Computed effects of paratope swaps in a nanobody against ribosomal protein bS16

The target is the small ribosomal subunit protein bS16 from Candidatus Tremblaya phenacola, a component of the small subunit of the bacterial ribosome; the chain shown may be one domain of it. The binder is a nanobody of 126 residues. All structures and effects below are computed, not measured: each mutant is judged by comparing its predicted interface with that of the baseline, the best design so far. Whether any of these designs really binds is unknown. Both chains are numbered sequentially from their first residue, so nanobody positions do not follow an antibody scheme.

Target sequence: MLTIRFTRRGARNIPFYNIVVADSRSKRDGKFIEKIGFYEPINKAIMVDTERLGFWVSSGALASCAVLKVIKRLRVKHGSQLGNNND

The site combines strands and loops. Target residues Arg8, Arg9, Arg12, Lys31 and Lys35 make much of it basic, while Ile14, Phe16, Phe38, Met47 and Val48 offer greasy surface. Glu40 and Asp49 supply local negative charge.

Starting nanobody sequence: DVQLVESGGGLVQAGGSLRVSCAASGRTISRYDMGWFRQAPGKEREFVAAILWLGGPTYYADSVKGRFTISRDSAKNTVYLQMNSLKPEDTAVYYCAAENPGRGGELDEEGGYAYWGQGTQVTVSS

Co-folded model of the target and the binder:
């Protein structure tokens, strides 16, 4: 099963997270299939490639709760409809 | 396959400035984390700076912070390292590096990168 989740990419005491598509059996910081965004907590910077997100979701990938919160913030900011009813 | 070629190295006086470049071919670098490392004679290769993908943040080793600036020109598929207020301790071969797609790793370690250039010599005279 494919998941959409955060993976750490920072350095010593530098928090930075990529949003990746990975097999659910892969370790959190292990192999992944594709980077589709990032989250930088210090600057509150968020980027999500919505075209790639849409592709992977339509292919059956399941987003983690943490990633869903980030996606929800982007939808509210841009005024678009909710991503799904189970949100 | 990505090939990385550094250029712009040379001899510069202490306190001077120099910009080194890393031209990439084979793949577009805008979706990759890119880094600069350096190796002085008799020392281990050390992290200098990194620029994360898609206009993400930049990171610097403490020894160069405030003096060096990493940047990317996606249209030219090139990464730059602007080095100001150069010191003799900055003398080294400077290497450009590109991340290992599909794998994690620490940004400030060699293991976080899979592709490397041949290096360009920067010499800072006292």
């Amino acid at each position: 099963m494919l998941t959409i989740r955060f993976t750490r990419r920072g350095a010593r005491n530098i928090p930075f997270y990529n949003i990746v598509v990975a097999d659910s059996r892969s370790k959190r910081d292990g192999k992944f299939i594709e980077k589709i965004g990032f989250y930088e907590p210090i600057n509150k910077a968020i980027m999500v490639d919505t075209e790639r997100l849409g592709f992977w979701v339509s292919s059956g990938a399941l987003a983690s709760c943490a990633v869903l919160k980030v996606i929800k913030r982007l939808r509210v900011k841009h005024g678009s409809q909710l991503g799904n009813n189970n949100d | 396959d990505v090939q990385l070629v550094e250029s712009g190295g040379g001899l510069v006086q202490a306190g001077g400035s120099l910009r080194v470049s890393c031209a990439a071919s084979g793949r577009t670098i805008s979706r990759y984390d890119m880094g600069w490392f350096r190796q002085a004679p008799g020392k281990e290769r050390e992290f200098v700076a990194a620029i994360l993908w898609l206009g993400g943040p930049t990171y610097y080793a403490d020894s160069v912070k405030g003096r060096f600036t990493i940047s990317r020109d996606s249209a030219k598929n090139t990464v730059y390292l602007q080095m100001n207020s150069l010191k003799p301790e900055d003398t080294a071969v400077y290497y450009c590096a590109a991340e290992n797609p599909g794998r994690g790793g620490e940004l400030d370690e060699e293991g976080g990168y899979a592709y490397w250039g041949q290096g360009t010599q920067v010499t800072v005279s006292s």

In the starting model, binder Asp33 and Glu99 form salt bridges with target Arg9 and Lys35, Glu106 pairs with Arg8, and Arg31 pairs with Asp49. The second binding loop (CDR2) lays Leu52, Trp53, Leu54, Pro57 and Tyr59 over the greasier surface. The third (CDR3) follows the target's loops, largely through backbone hydrogen bonds. This design is the first baseline.

1. The first mutant carries Arg103His, in CDR3. In the baseline, Arg103 only grazes target Gly30, Lys31 and Phe32. Computed binding is essentially unchanged, and the baseline stays. His103 now packs against Lys31, but this edge contact seems to add too little to matter.

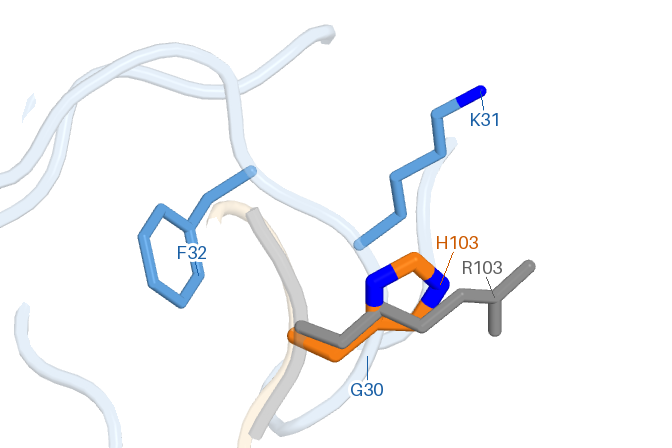
Close-up of Arg103His beside target residues Gly30, Lys31 and Phe32, with the old side chain gray, the new one orange and the target's residues blue. These views use one predicted model apiece and draw its polar contacts as dashes; the text counts only contacts that most of the models share.

2. Asp33Trp + Gly105Leu + Gly112Tyr is tested next. Asp33, in CDR1, bridges target Arg9 and Lys35; Gly105 and Gly112, in CDR3, each hydrogen-bond to Arg9 through their backbones. Computed binding goes down sharply, and the baseline is kept. The model no longer places the nanobody with confidence, so no new contacts can be read. Losing the negative charge of Asp33 near two basic residues probably hurts, though the share of each swap is unknown.

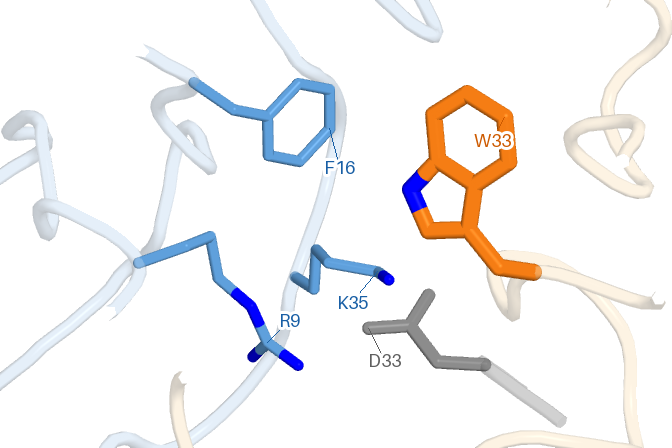
Close-up of Asp33Trp with target residues Arg9, Phe16 and Lys35.

3. This mutant combines Tyr32Ala + Gly105Ser + Leu107His. Tyr32 lies lightly near target Lys35, Gly105 gives its backbone hydrogen bond to Arg9, and Leu107 packs against Arg9 and Gly10 while its backbone pairs with that of Gly10. A large predicted loss follows, and the baseline stands. Again there is no reliable placement to inspect. Replacing greasy Leu107 with a more polar ring may contribute, but the three swaps cannot be separated.

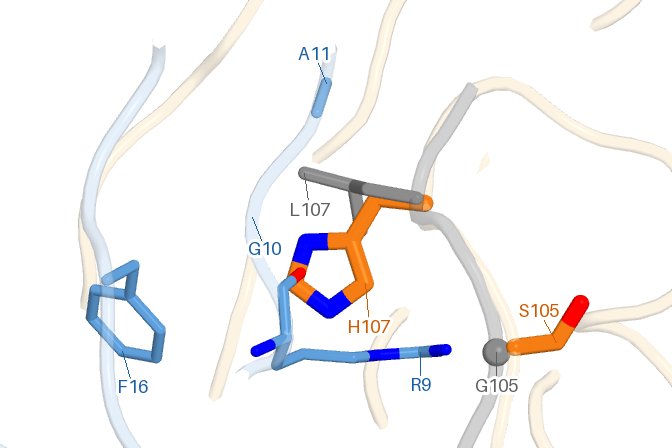
Close-up of Leu107His and Gly105Ser, laid onto the earlier design's pose, with target residues Arg9, Gly10, Ala11 and Phe16.

4. Here the swaps are Tyr59Thr + Glu99Leu + Gly102Gln. Tyr59 packs on target Ile14, Glu99 bridges Arg9 and Lys35, and Gly102 pairs backbone to backbone with Phe32. Computed binding goes down, plainly rather than drastically, and the baseline remains. The predicted pose is too uncertain to show what replaces the old contacts. The mutant gives up an aromatic ring and an acid that faces two basic residues; either could account for the loss.

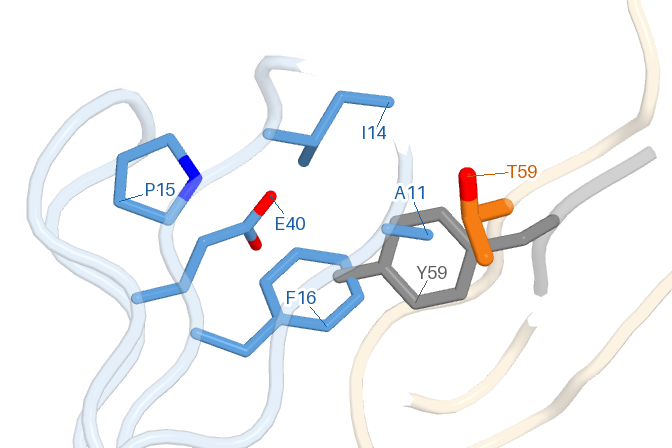
Close-up of Tyr59Thr with target residues Ala11, Ile14, Pro15, Phe16 and Glu40.

5. Gly102Asn + Arg103His + Leu107Phe brings three CDR3 swaps together. Gly102 offers only its backbone bond to target Phe32, Arg103 sits loosely by Gly30, Lys31 and Phe32, and Leu107 packs on Arg9 and Gly10. Computed binding goes up, and this mutant becomes the baseline. Asn102 keeps the backbone pairing, and its side chain adds hydrogen bonds to the backbone of Phe32 and Ile33. Phe107 reaches Arg9, Gly10, Ala11 and Ile14, while His103 packs on Gly30 and Lys31. Gly104 gains a backbone bond to Gly30, although Glu106 loses its salt bridge with Arg8. Arg103His was neutral by itself, so the gain more likely comes from Asn102, Phe107 or both.

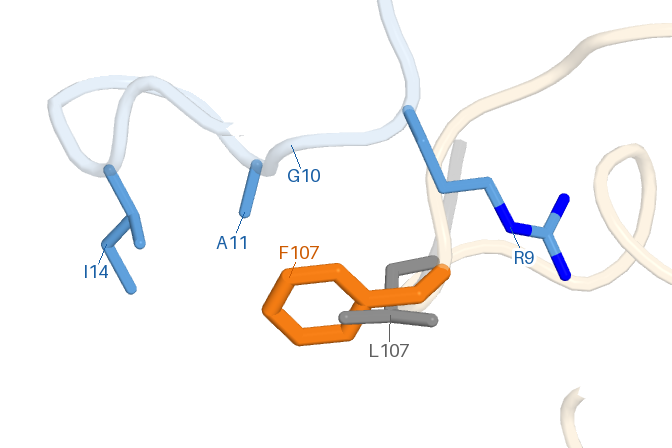
Close-up of Leu107Phe with target residues Arg9, Gly10, Ala11 and Ile14.

6. The next mutant is Pro57Asp + Tyr113Asn. Pro57, in CDR2, packs on target Phe16 and Glu40; Tyr113, late in CDR3, makes slight contact with Arg9. The result is a large predicted loss, so the baseline is unchanged. No dependable pose survives for comparison. An acid at position 57 would sit poorly beside Phe16 and the like-charged Glu40, a plausible cause that the paired swap leaves unproven.

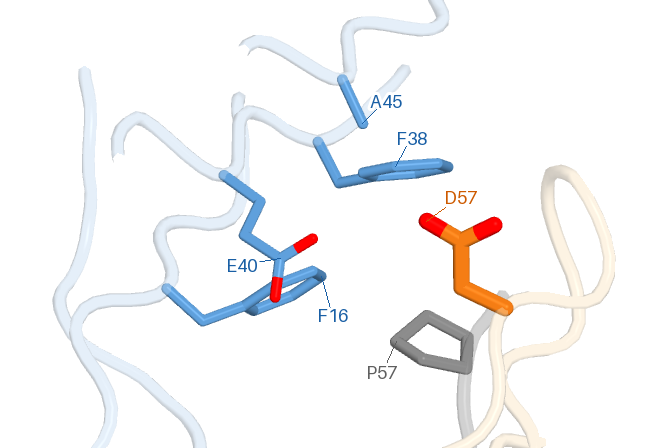
Close-up of Pro57Asp with target residues Phe16, Phe38, Glu40 and Ala45.

7. Leu54Trp is a single swap in CDR2. In the current baseline, Leu54 makes only light contact with target Phe38. Computed binding goes up, and the Trp54 mutant is the new baseline. Trp54 packs across Met47, Val48 and Asp49, and the likely reason is size: the larger aromatic side chain covers greasy surface that leucine leaves mostly untouched.

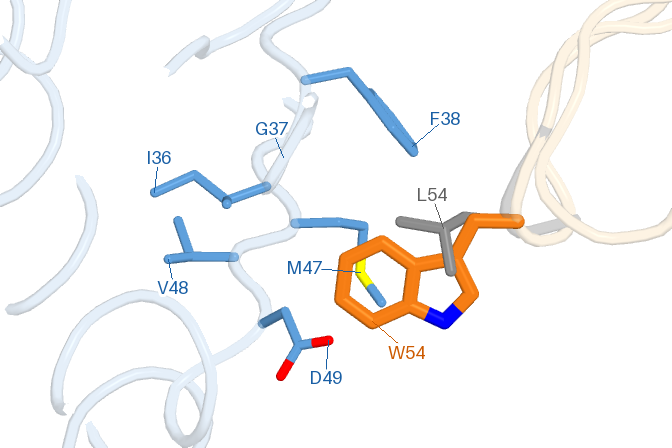
Close-up of Leu54Trp with target residues Ile36, Gly37, Phe38, Met47, Val48 and Asp49.

8. Glu99Leu + Asn102Tyr + Glu106Arg alters three CDR3 side chains. Glu99 bridges target Arg9 and Lys35, Asn102 bonds to the backbone of Phe32 and Ile33, and Glu106 lies loosely along Arg9, Gly10 and Ala11. Computed binding drops steeply, and the baseline holds. Leu99 packs on Arg9 without a salt bridge, Tyr102 retains only the backbone pairing with Phe32, and Arg106 packs on Gly10, Ala11 and Arg12. Removing two acids from a basic surface, and bringing Arg106 close to like-charged Arg12, probably explains much of the loss.

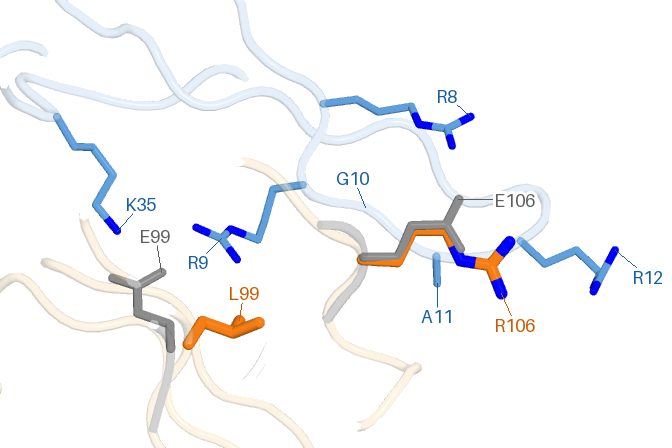
Close-up of Glu106Arg and Glu99Leu with target residues Arg8, Arg9, Gly10, Ala11, Arg12 and Lys35.

9. This mutant pairs His103Tyr + Gly112Thr. His103 packs on target Gly30 and Lys31; Gly112 makes a backbone hydrogen bond to Arg9. There is a predicted gain, and the mutant is carried forward as the baseline. Tyr103 packs on Lys31 and supplies a backbone hydrogen bond to Arg9, while Thr112 merely grazes Arg9. Elsewhere, Leu52 now packs on Arg9, and Phe107 pairs with the backbone of Gly10. The larger Tyr103 may help, but the swaps were not tested apart.

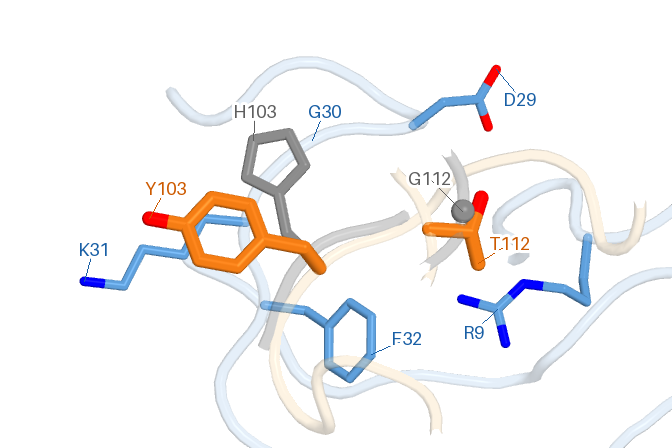
Close-up of His103Tyr and Gly112Thr with target residues Arg9, Asp29, Gly30, Lys31 and Phe32.

10. Trp53Gln + Asn102Met comes next. Trp53, in CDR2, hydrogen-bonds to target Asn18 and packs on Lys35, Ile36, Gly37 and Phe38; Asn102 bonds to the backbone of Phe32 and Ile33. A large predicted loss results, and the baseline stays in place. Gln53 touches only Lys35, and Met102 packs on Lys31 but loses its side-chain hydrogen bonds. Trp54 shifts onto some of the vacated surface, and the Arg31 salt bridge with Asp49 disappears. The smaller, polar Gln53 likely covers too little, though Met102 may share the blame.

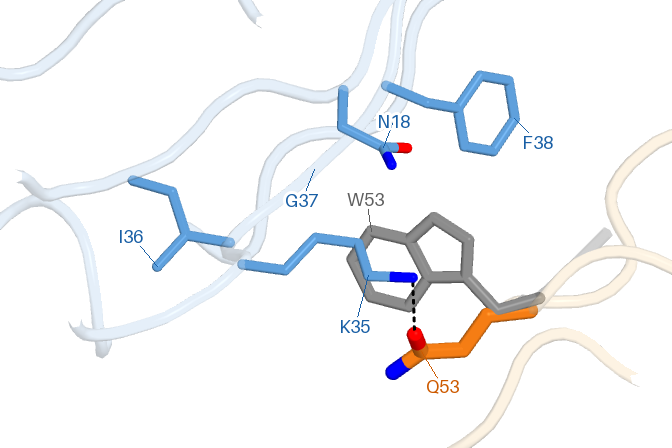
Close-up of Trp53Gln with target residues Asn18, Lys35, Ile36, Gly37 and Phe38.

11. Leu52Glu is tested alone. Leu52, in CDR2, packs on target Arg9 and Phe16. Computed binding falls heavily, and the baseline is retained. Glu52 still lies on Phe16 but drops the Arg9 contact and forms no salt bridge there. Hydrogen bonds from Arg31, Trp53 and Tyr103 also vanish. Placing a charged side chain against Phe16 is the probable fault.

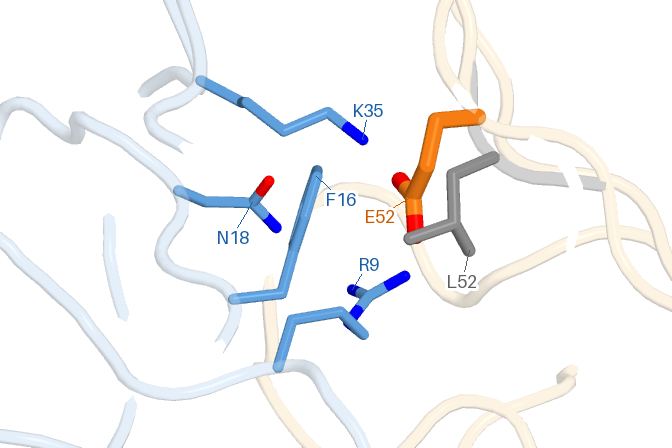
Close-up of Leu52Glu with target residues Arg9, Phe16, Asn18 and Lys35.

12. Trp54Gln + Gly104Glu + Gly105Gln spans two loops. Trp54 packs on target Met47, Val48 and Asp49; Gly104 pairs backbone to backbone with Gly30; Gly105 makes a backbone bond to Arg9. Computed binding goes down by a wide margin, leaving the baseline as it was. The mutant has no trustworthy pose. Gln54 gives up the large aromatic surface that helped earlier, but the two glycine swaps could be equally damaging.

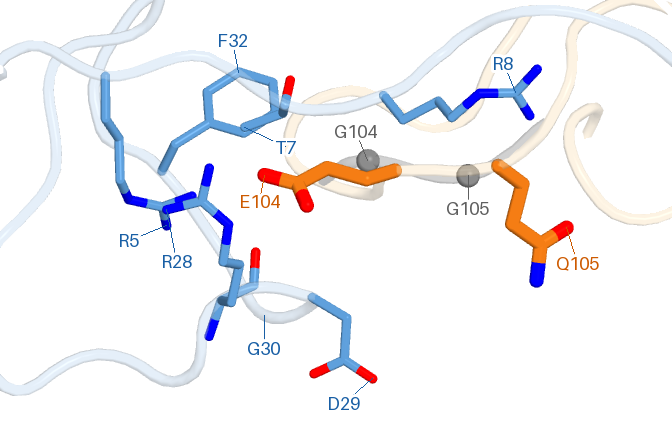
Close-up of Gly104Glu and Gly105Gln with target residues Arg5, Thr7, Arg8, Arg28, Asp29, Gly30 and Phe32.

13. The swaps here are Arg31Gln + Pro57Gln + Thr112Val. Arg31, in CDR1, bridges target Asp49 and bonds to Lys35 through its backbone; Pro57 packs on Phe16 and Glu40; Thr112 scarcely meets Arg9. The predicted loss is large, and the baseline persists. Gln31 has no lasting contact with the target. Gln57 keeps both of proline's contacts and even hydrogen-bonds to Glu40, while Val112 is as marginal as Thr112. The lost charge pair with Asp49 is therefore a likely contributor.

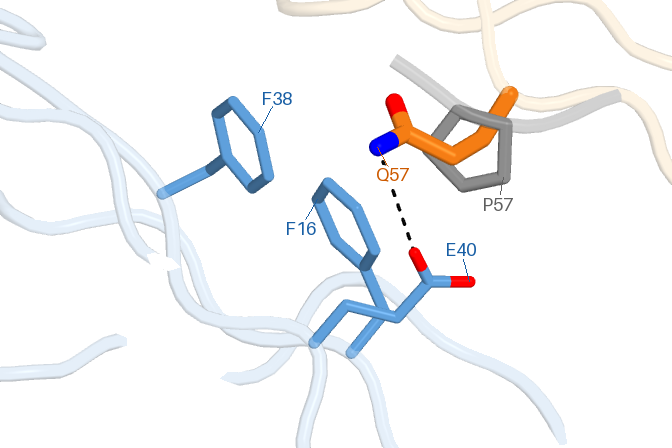
Close-up of Pro57Gln with target residues Phe16, Phe38 and Glu40.

14. Phe107His is a single swap at the CDR3 position that packs on target Arg9, Gly10, Ala11 and Ile14. Computed binding goes down sharply, and the baseline is kept. His107 packs only on Ala11 and retains one backbone pairing, with Arg9. Though still aromatic, histidine is smaller and more polar, which probably suits this greasy patch less well.

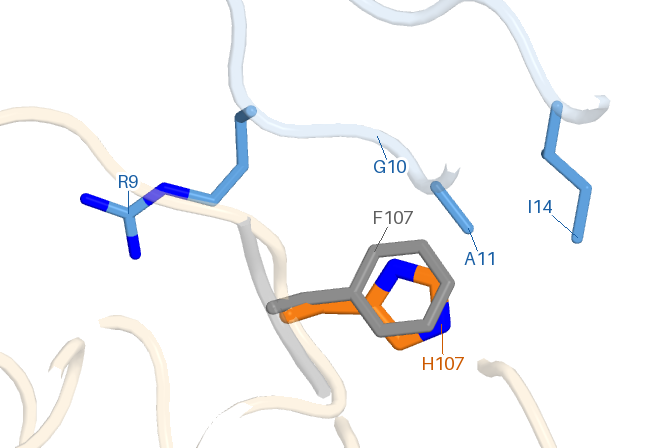
Close-up of Phe107His with target residues Arg9, Gly10, Ala11 and Ile14.

15. Phe107Thr tests the same position, and the same four packing contacts, with a small side chain. This too brings a predicted loss, but a milder one than histidine's; the baseline stays. Thr107 packs on Gly10 and Ala11 and no longer reaches Ile14. Tyr59 gains contact with Ala11, while Glu106 loses its packing there. Lost size and greasiness fit the decline, but the contacts do not clearly explain why threonine fares better than histidine.

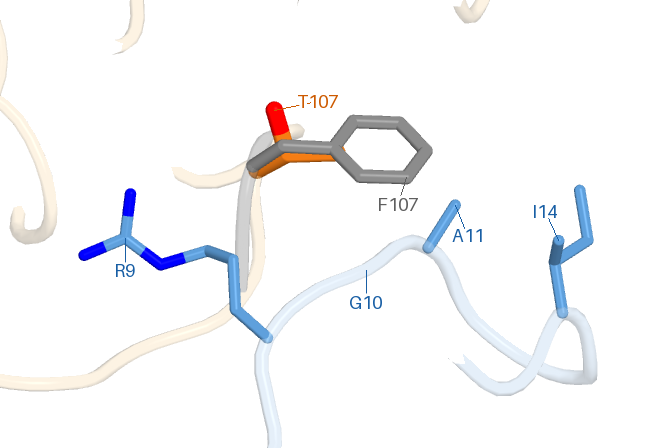
Close-up of Phe107Thr with target residues Arg9, Gly10, Ala11 and Ile14.

16. Pro57Val + Pro101Phe pairs a CDR2 swap with one in CDR3. Pro57 packs on target Phe16 and Glu40, whereas Pro101 just brushes Phe32. Computed binding falls far below the baseline, which is kept. Val57 now only skims Phe16 and Glu40, and Phe101 lies lightly against Lys35. The Arg31 salt bridge with Asp49 and the Trp53 bond to Asn18 are both lost. Weaker packing at position 57 may matter, but the contacts do not show which swap disturbs the rest.

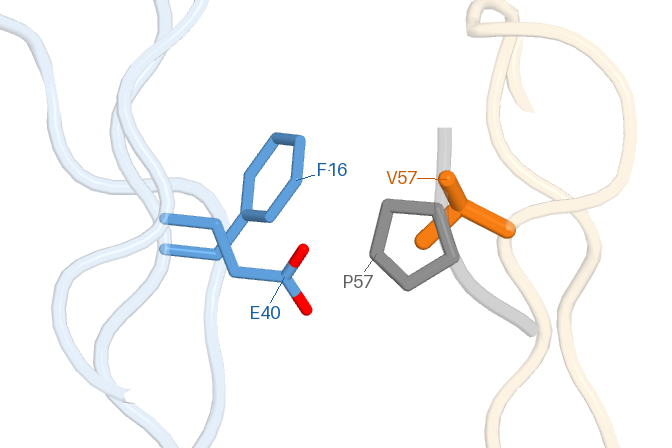
Close-up of Pro57Val with target residues Phe16 and Glu40.

The best design overall is the baseline set by the Tyr103 and Thr112 mutant. It differs from the start by Leu54Trp, Gly102Asn, Arg103Tyr, Leu107Phe and Gly112Thr, and its computed binding is far better than the starting design's. Its interface is predicted with confidence, which is still not evidence of real binding.

Best design sequence: DVQLVESGGGLVQAGGSLRVSCAASGRTISRYDMGWFRQAPGKEREFVAAILWWGGPTYYADSVKGRFTISRDSAKNTVYLQMNSLKPEDTAVYYCAAENPNYGGEFDEEGTYAYWGQGTQVTVSS

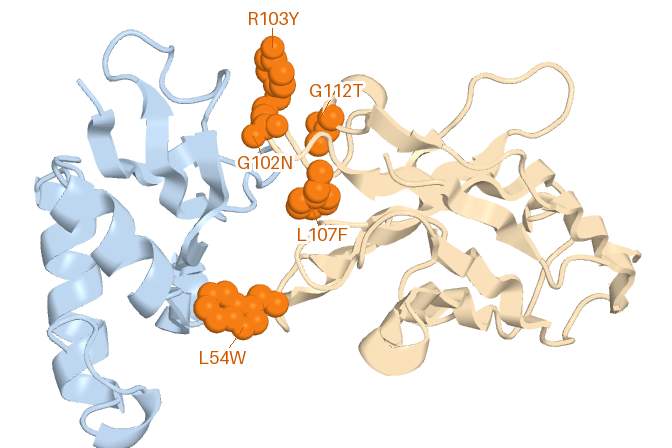
The whole final complex, with the target pale blue, the binder pale orange and the side chains that differ from the start shown as orange spheres.

What this target wants from a binder, as far as the predictions go, is greasy and aromatic cover flanked by well-placed charge. The firmest lessons come from single swaps. Position 54 favors a large aromatic side chain over Met47 and Val48. Position 52 favors a greasy residue on Phe16 and disfavors an acid. Position 107 favors phenylalanine against Ala11 and Ile14, with histidine and threonine both predicted to be worse.

Other lessons are less certain because swaps came together. The predictions favor keeping Trp53 broad and aromatic, Asp33 and Glu99 acidic beside Arg9 and Lys35, and Arg31 basic beside Asp49. Position 106 is better left acidic than made basic near Arg12. Asn102 appears in a gaining mutant, while glutamine, tyrosine and methionine there all appear in losing ones. Every replacement of Pro57, Gly104 or Gly105 also falls in a losing mutant, so these are best left alone until tested singly. Position 103 tolerates change, with tyrosine the favored choice so far, and Thr112 seems acceptable but contributes little visible contact. Above all, the predictions advise against polar side chains on the greasy patches and added positive charge beside the target's arginines.